# Reshaping a nanobody against an AsnC family regulator

The starting design was a nanobody modelled against an AsnC family transcriptional regulator from the TACK group. Its CDR3 paired backbone to backbone with a target strand, while CDR1, CDR2 and nearby framework residues covered an adjacent helix. All structures and outcomes here are model predictions, and experiments might disagree.

Target sequence: MVDVAIKAYVLFKVSSGAERELCRKISNLDEVLEASVIYGEYDLIAKVKVGDLPELETFLTEKMRTLPSVILTSTMIVAREYKGKSERNRMNTVNTKEKT

Starting nanobody: EVQLVESGGGVVQPGGSLRLSCAASGFTFSGYLMYWYRQAAGIERELIASILNPRITSYVDSVKGRFTISRDNSENTMYLQMNSLRAEDTGLYYCAKSALPLTFRVADPSAYKYWGQGTLVTVSS

Numbering is sequential along each chain and follows no antibody scheme. Every replacement was made in the nanobody, on the best design so far, called the incumbent.

## 1. Y35->G and R105->K

Y35 lay against target P54 and hydrogen-bonded to target E57, while R105 touched target L72. Predicted binding worsened. No reliable pose emerged, and losing the tyrosine's ring and hydroxyl was one possible cause.

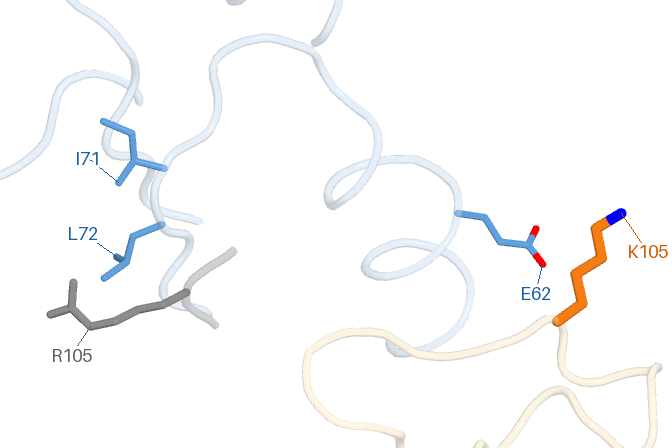
R105->K laid onto the earlier pose near target E62, I71 and L72, with the old side chain gray, the new orange and target residues blue. Only one of the repeated predictions is pictured each time, with dashes for its possible hydrogen bonds; only those that persist from model to model count as bonds in the text.

## 2. V106->P and A107->G

V106 touched target V70 and shared a backbone hydrogen bond with target I71; A107 had no lasting contact. Engagement likely remained steady, and the incumbent stayed. Proline, lacking an amide hydrogen, lost that bond, perhaps offset by a new one from binder A99 to target R65.

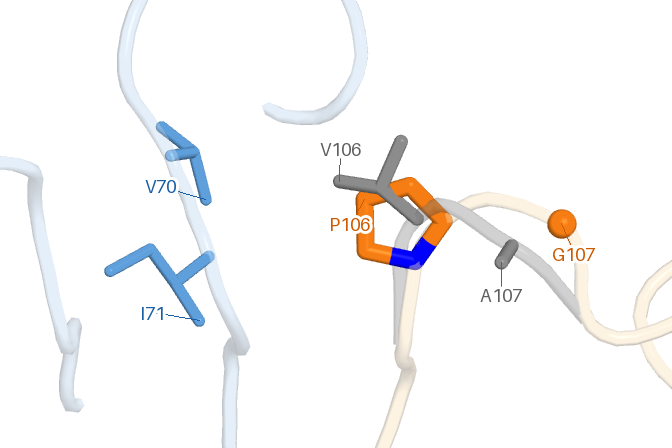
V106->P and A107->G beside target V70 and I71.

## 3. P109->E

P109, in CDR3, had no stable partner on the target. Its replacement made the binder far stickier in the model, and this design became the incumbent. E109 bonded to target R65 through its backbone, so freeing the loop from proline may have mattered more than adding charge.

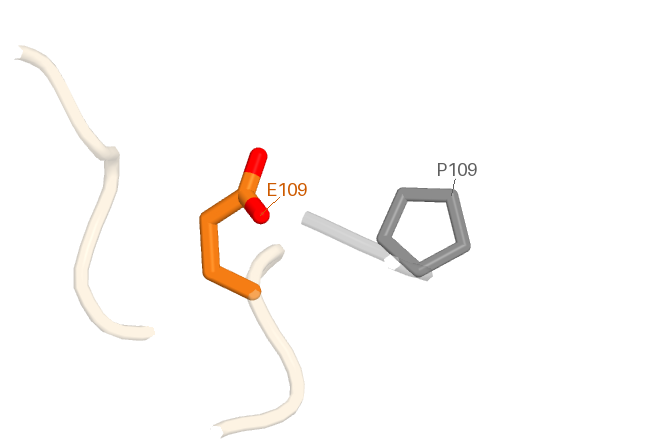
P109->E, with the old binder laid onto the new pose.

## 4. T103->S and F104->R

T103 hydrogen-bonded to target S74, while F104 rested on target R65 and paired backbones with target T73. With both replaced, the binder was predicted to fall far short of the incumbent. It found no dependable pose; an arginine beside target R65 may have traded packing for repulsion.

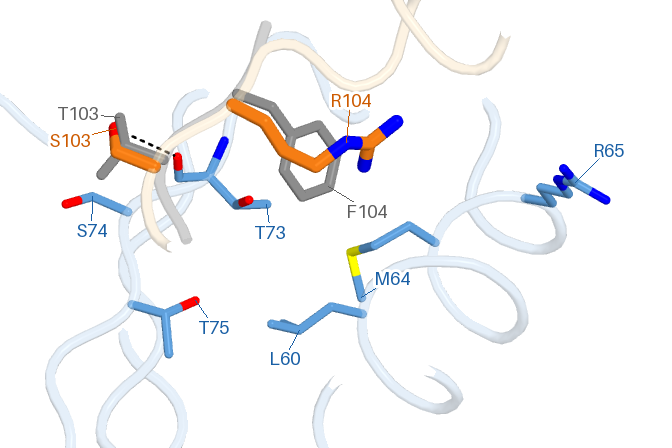
T103->S and F104->R near target R65, T73 and S74.

## 5. L52->I and L102->F

L52, in CDR2, touched target L53 and I77; L102 lay against target T75 and bonded to its backbone. Computed affinity decreased. I52 kept both contacts, whereas F102 kept the backbone pairing but lost the packing, hinting that the ring fitted poorly.

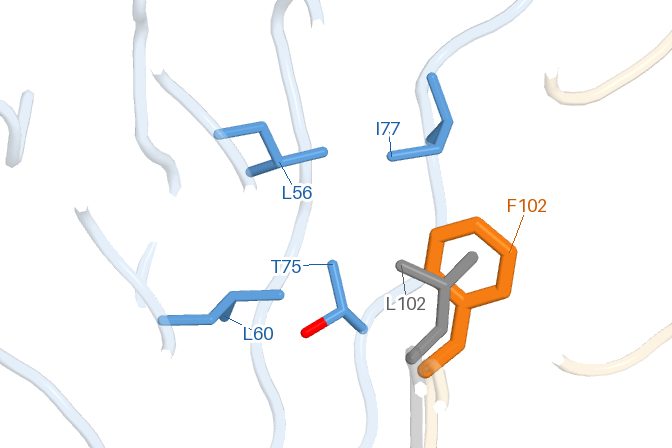
L102->F among target L56, L60, T75 and I77.

## 6. A99->R and V106->P

The backbone of A99 bonded to target E57, and V106 still met target V70 and I71. Predicted affinity rose above the incumbent's, and both replacements were carried forward. R99 added a salt bridge to target E57 and contact with target T61, while P106 kept only the V70 contact. Charge pairing was a plausible reason, though R99 was never introduced alone.

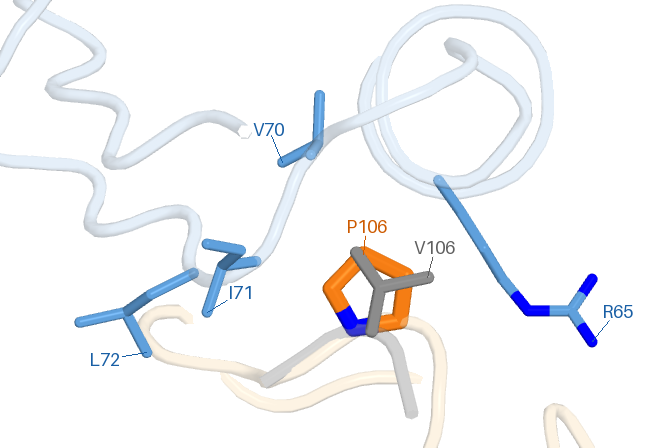
V106->P near target R65, V70, I71 and L72.

## 7. L102->Q

L102 met target T75 through both packing and backbone pairing. Modelled binding worsened greatly, and no trustworthy pose remained. Glutamine's polar amide probably suited this leucine-lined part of the target badly.

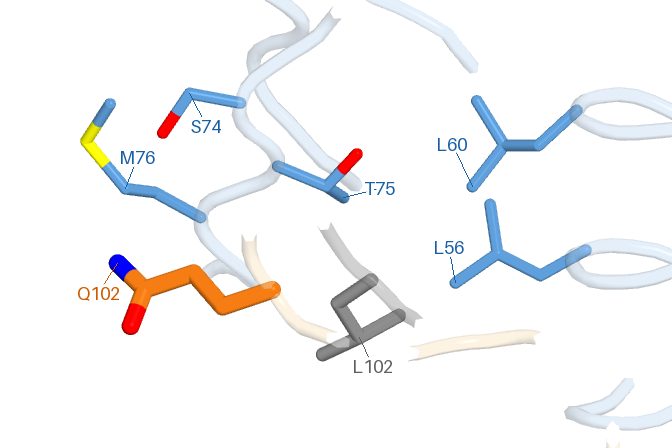
L102->Q near target L56, L60 and T75.

## 8. S50->W and I56->L

Both CDR2 residues touched target L53, and I56 also reached target I77. Engagement likely faded sharply. The variant could not be placed with confidence; tryptophan may have been too bulky, although the leucine could also have contributed.

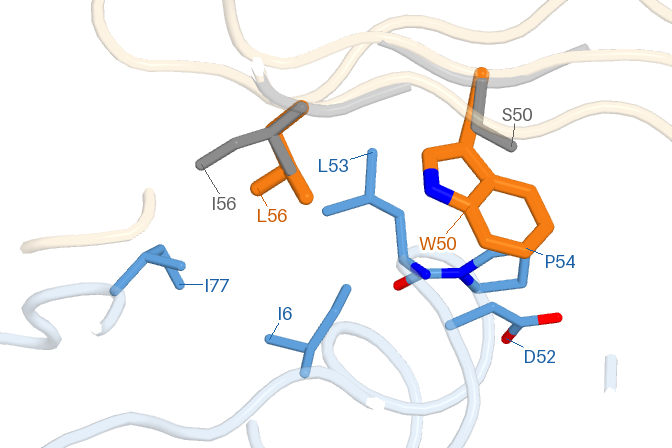
S50->W and I56->L laid onto the earlier pose near target L53, P54 and I77.

## 9. L52->P and R105->Y

L52 leaned on target L53 and I77, while R105 only grazed target I71 and L72. The pair left the binder far less sticky in the model. P52 kept its partners and Y105 met target L72, but binder I56 left target L53 and binder A111 left target R65. Either replacement might have distorted its loop.

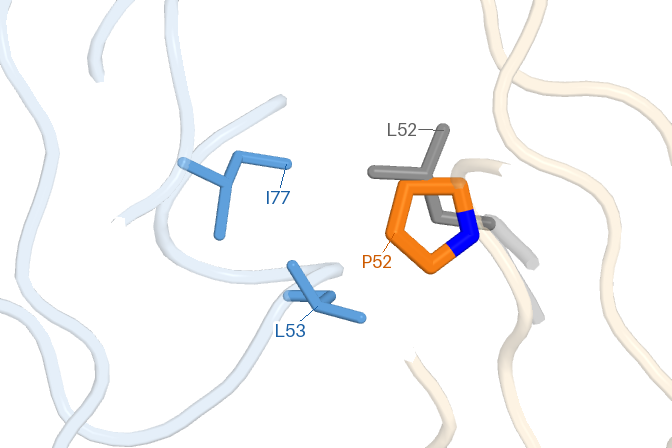
L52->P beside target L53 and I77.

## 10. L100->H

L100 nestled against target L60, T61 and R65. With histidine there, the binder was expected to underperform the incumbent by a wide margin. H100 gained a hydrogen bond to target R65 but lost target L60, suggesting that a polar bond could not repay the lost hydrophobic fit.

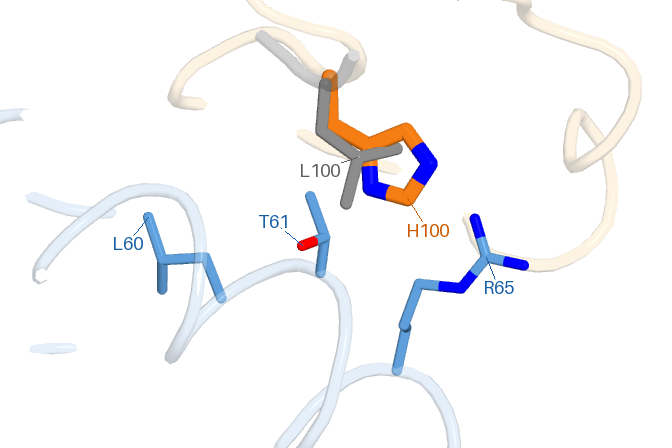
L100->H beside target L60, T61 and R65.

## 11. S58->T

S58, in CDR2, skimmed target D52, L53 and P54. Predicted affinity was roughly maintained, and the incumbent stayed. Threonine sat more closely against target D52 and P54, but its extra methyl apparently added little.

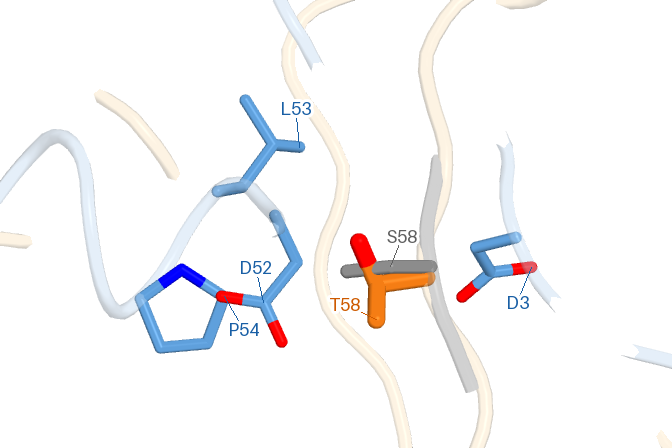
S58->T near target D3, D52, L53 and P54.

## 12. R99->L and P106->F

R99 formed a salt bridge with target E57, and P106 touched target V70. Computed affinity sank below the incumbent's. F106 spread from target M64 and R65 across to the strand and restored the backbone bond to target I71. However, the salt bridge vanished and binder L100, F104 and A111 lost packing, which may have outweighed those gains.

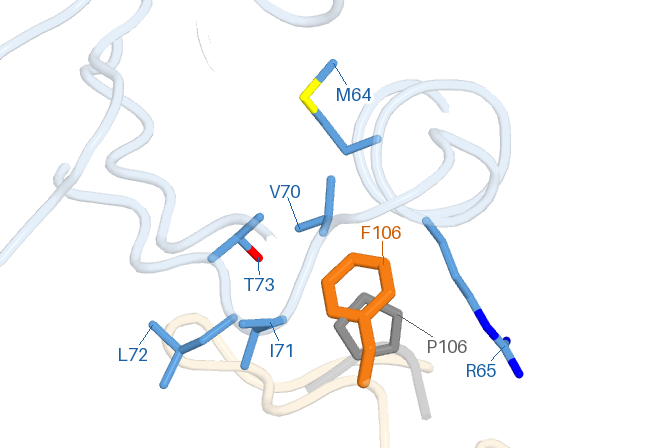
P106->F near target M64, R65 and V70 through T73.

## 13. R99->A and R105->S

R99 engaged target E57 and T61, while R105 brushed target I71 and L72. The predicted verdict was much worse binding, with no convincing pose. Alanine could not keep the salt bridge, but either lost arginine may have mattered.

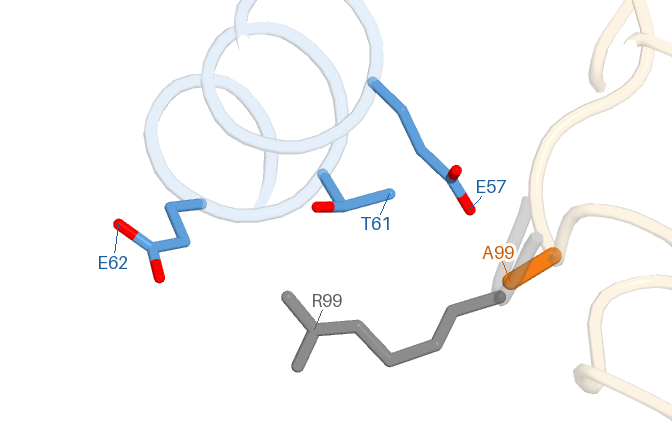
R99->A near target E57, T61 and E62.

## 14. A111->D

A111, late in CDR3, rested against target R65. Engagement likely weakened. Despite its opposite charge, D111 made no lasting contact with that arginine, perhaps because the carboxylate preferred water to a spot that had suited a methyl group.

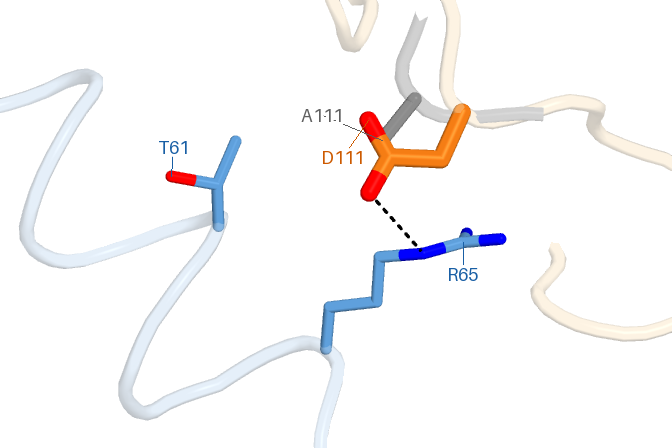
A111->D near target T61 and R65.

## 15. S58->T and R105->T

S58 lightly touched target D52 through P54, as R105 did target I71 and L72. The modelled binder became far less sticky. T58 met target D52 and L53, and T105 remained peripheral, but binder L100, P106 and A111 lost contacts. Since S58->T alone had been neutral, R105->T was the likelier cause, possibly by altering the shape of CDR3.

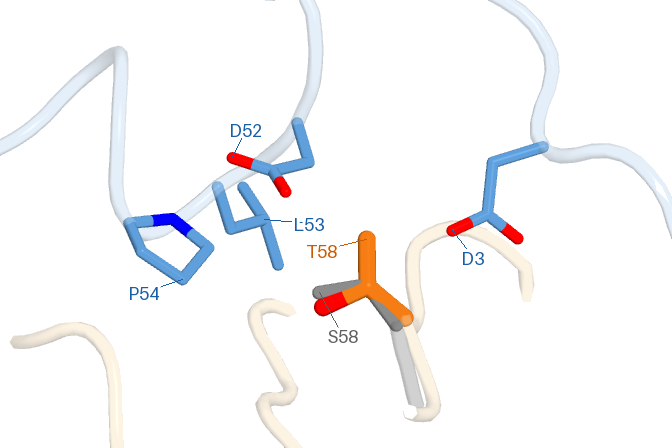
S58->T beside target D52, L53 and P54.

## 16. Y35->A and L102->T

Y35 held target P54 and E57, and L102 lay along target T75. With both shortened, the binder was predicted to trail the incumbent badly. No clear pose emerged, plausibly because packing was removed at helix and strand together.

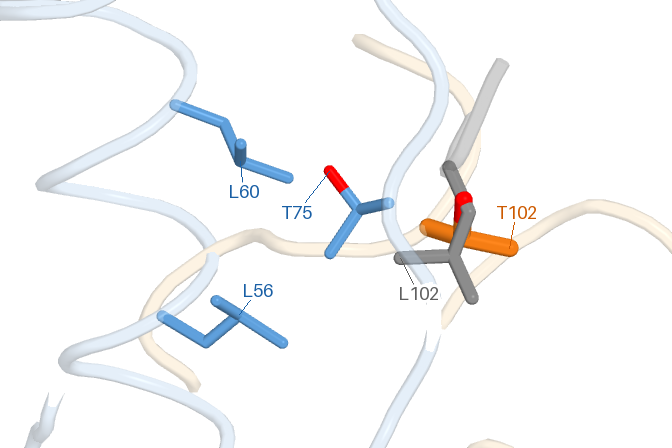
L102->T laid onto the earlier pose near target L56, L60 and T75.

## 17. P106->M

P106 contacted only target V70. Expected affinity decreased relative to the incumbent. M106 also reached target R65 and I71 and regained the backbone bond, yet binder F104 lost its packing against target T73. As in design 12, a larger residue may have crowded its neighbor.

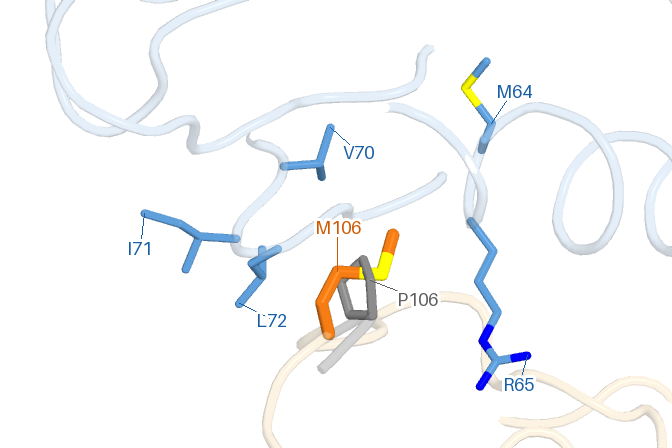
P106->M near target R65, V70 and I71.

## 18. L52->A and R55->K

L52 touched target L53 and I77, while R55, also in CDR2, had no persistent contact. Predicted affinity climbed above the incumbent's, and both replacements were kept. A52 touched only target L53, and K55 remained free. Contacts were lost rather than gained, so they did not explain the improvement.

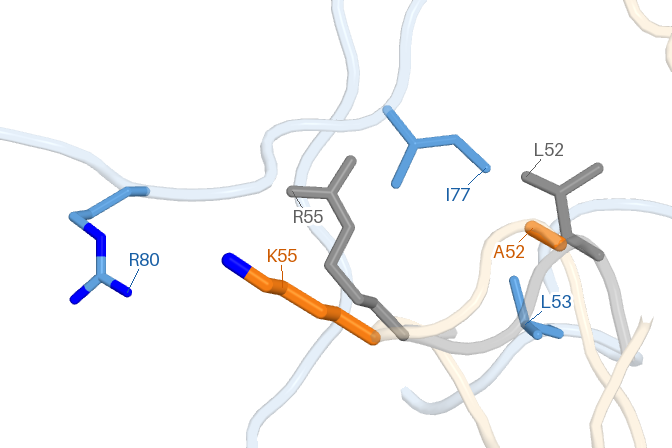
L52->A and R55->K near target L53, I77 and R80.

## 19. S58->R

S58 now hydrogen-bonded to the backbone of target L53. Predicted binding held about steady, and the incumbent stayed. R58 bonded to the backbone of target V4 instead, apparently an even trade.

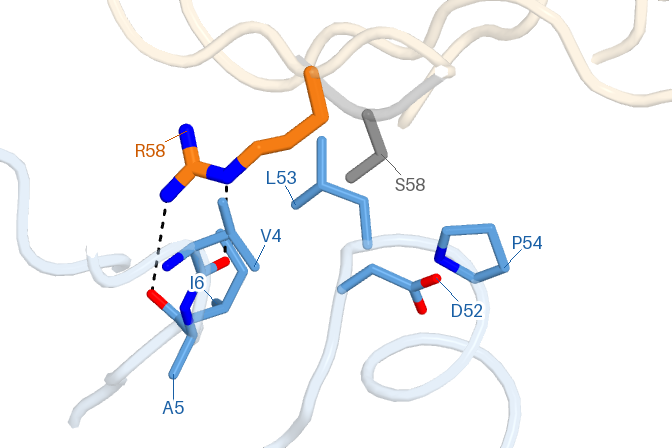
S58->R near target V4, D52 and L53.

## The best design and what the target wants

Design 18 was the best overall, predicted to bind far better than the start. It carried L52->A, R55->K, A99->R, V106->P and P109->E.

Final nanobody: EVQLVESGGGVVQPGGSLRLSCAASGFTFSGYLMYWYRQAAGIERELIASIANPKITSYVDSVKGRFTISRDNSENTMYLQMNSLRAEDTGLYYCAKSRLPLTFRPADESAYKYWGQGTLVTVSS

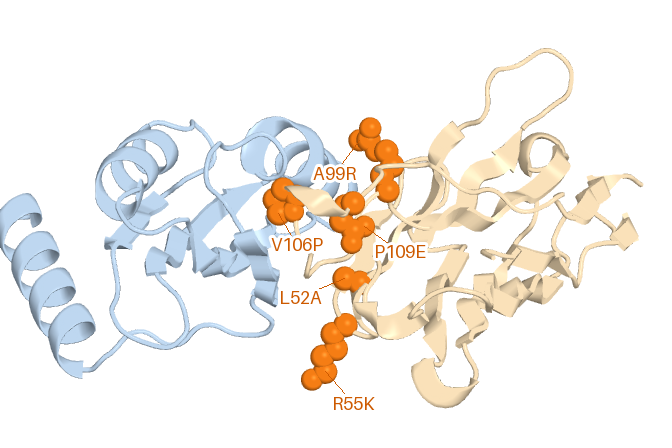
The final complex, with the target pale blue, the binder pale orange and side chains that differ from the start as orange spheres.

The predictions favor a CDR3 whose backbone pairs with target T73 and T75, supported by hydrophobic L100, L102 and F104 and a hydrogen bond from T103 to target S74. Evidence is clearest for the two leucines, where single polar replacements were very costly. Glutamate is strongly favored over proline at binder position 109. Arginine at 99, facing target E57, did well alongside a compact residue at 106. Binder R105 seems worth keeping despite its slight contact, since every design replacing it fared worse, though always with a second replacement.

Around the target helix, the predictions favor keeping binder Y35 against target P54 and E57, and binder S50 and I56 against target L53, although this evidence also comes from paired replacements. Binder position 52 can be small, and 58 tolerated threonine and arginine.

The changes to avoid are polar residues at binder positions 100 and 102, bulk at 106, aspartate at 111 and possibly bulk at 50. Extra contacts were a poor guide to predicted affinity when neighboring residues lost theirs.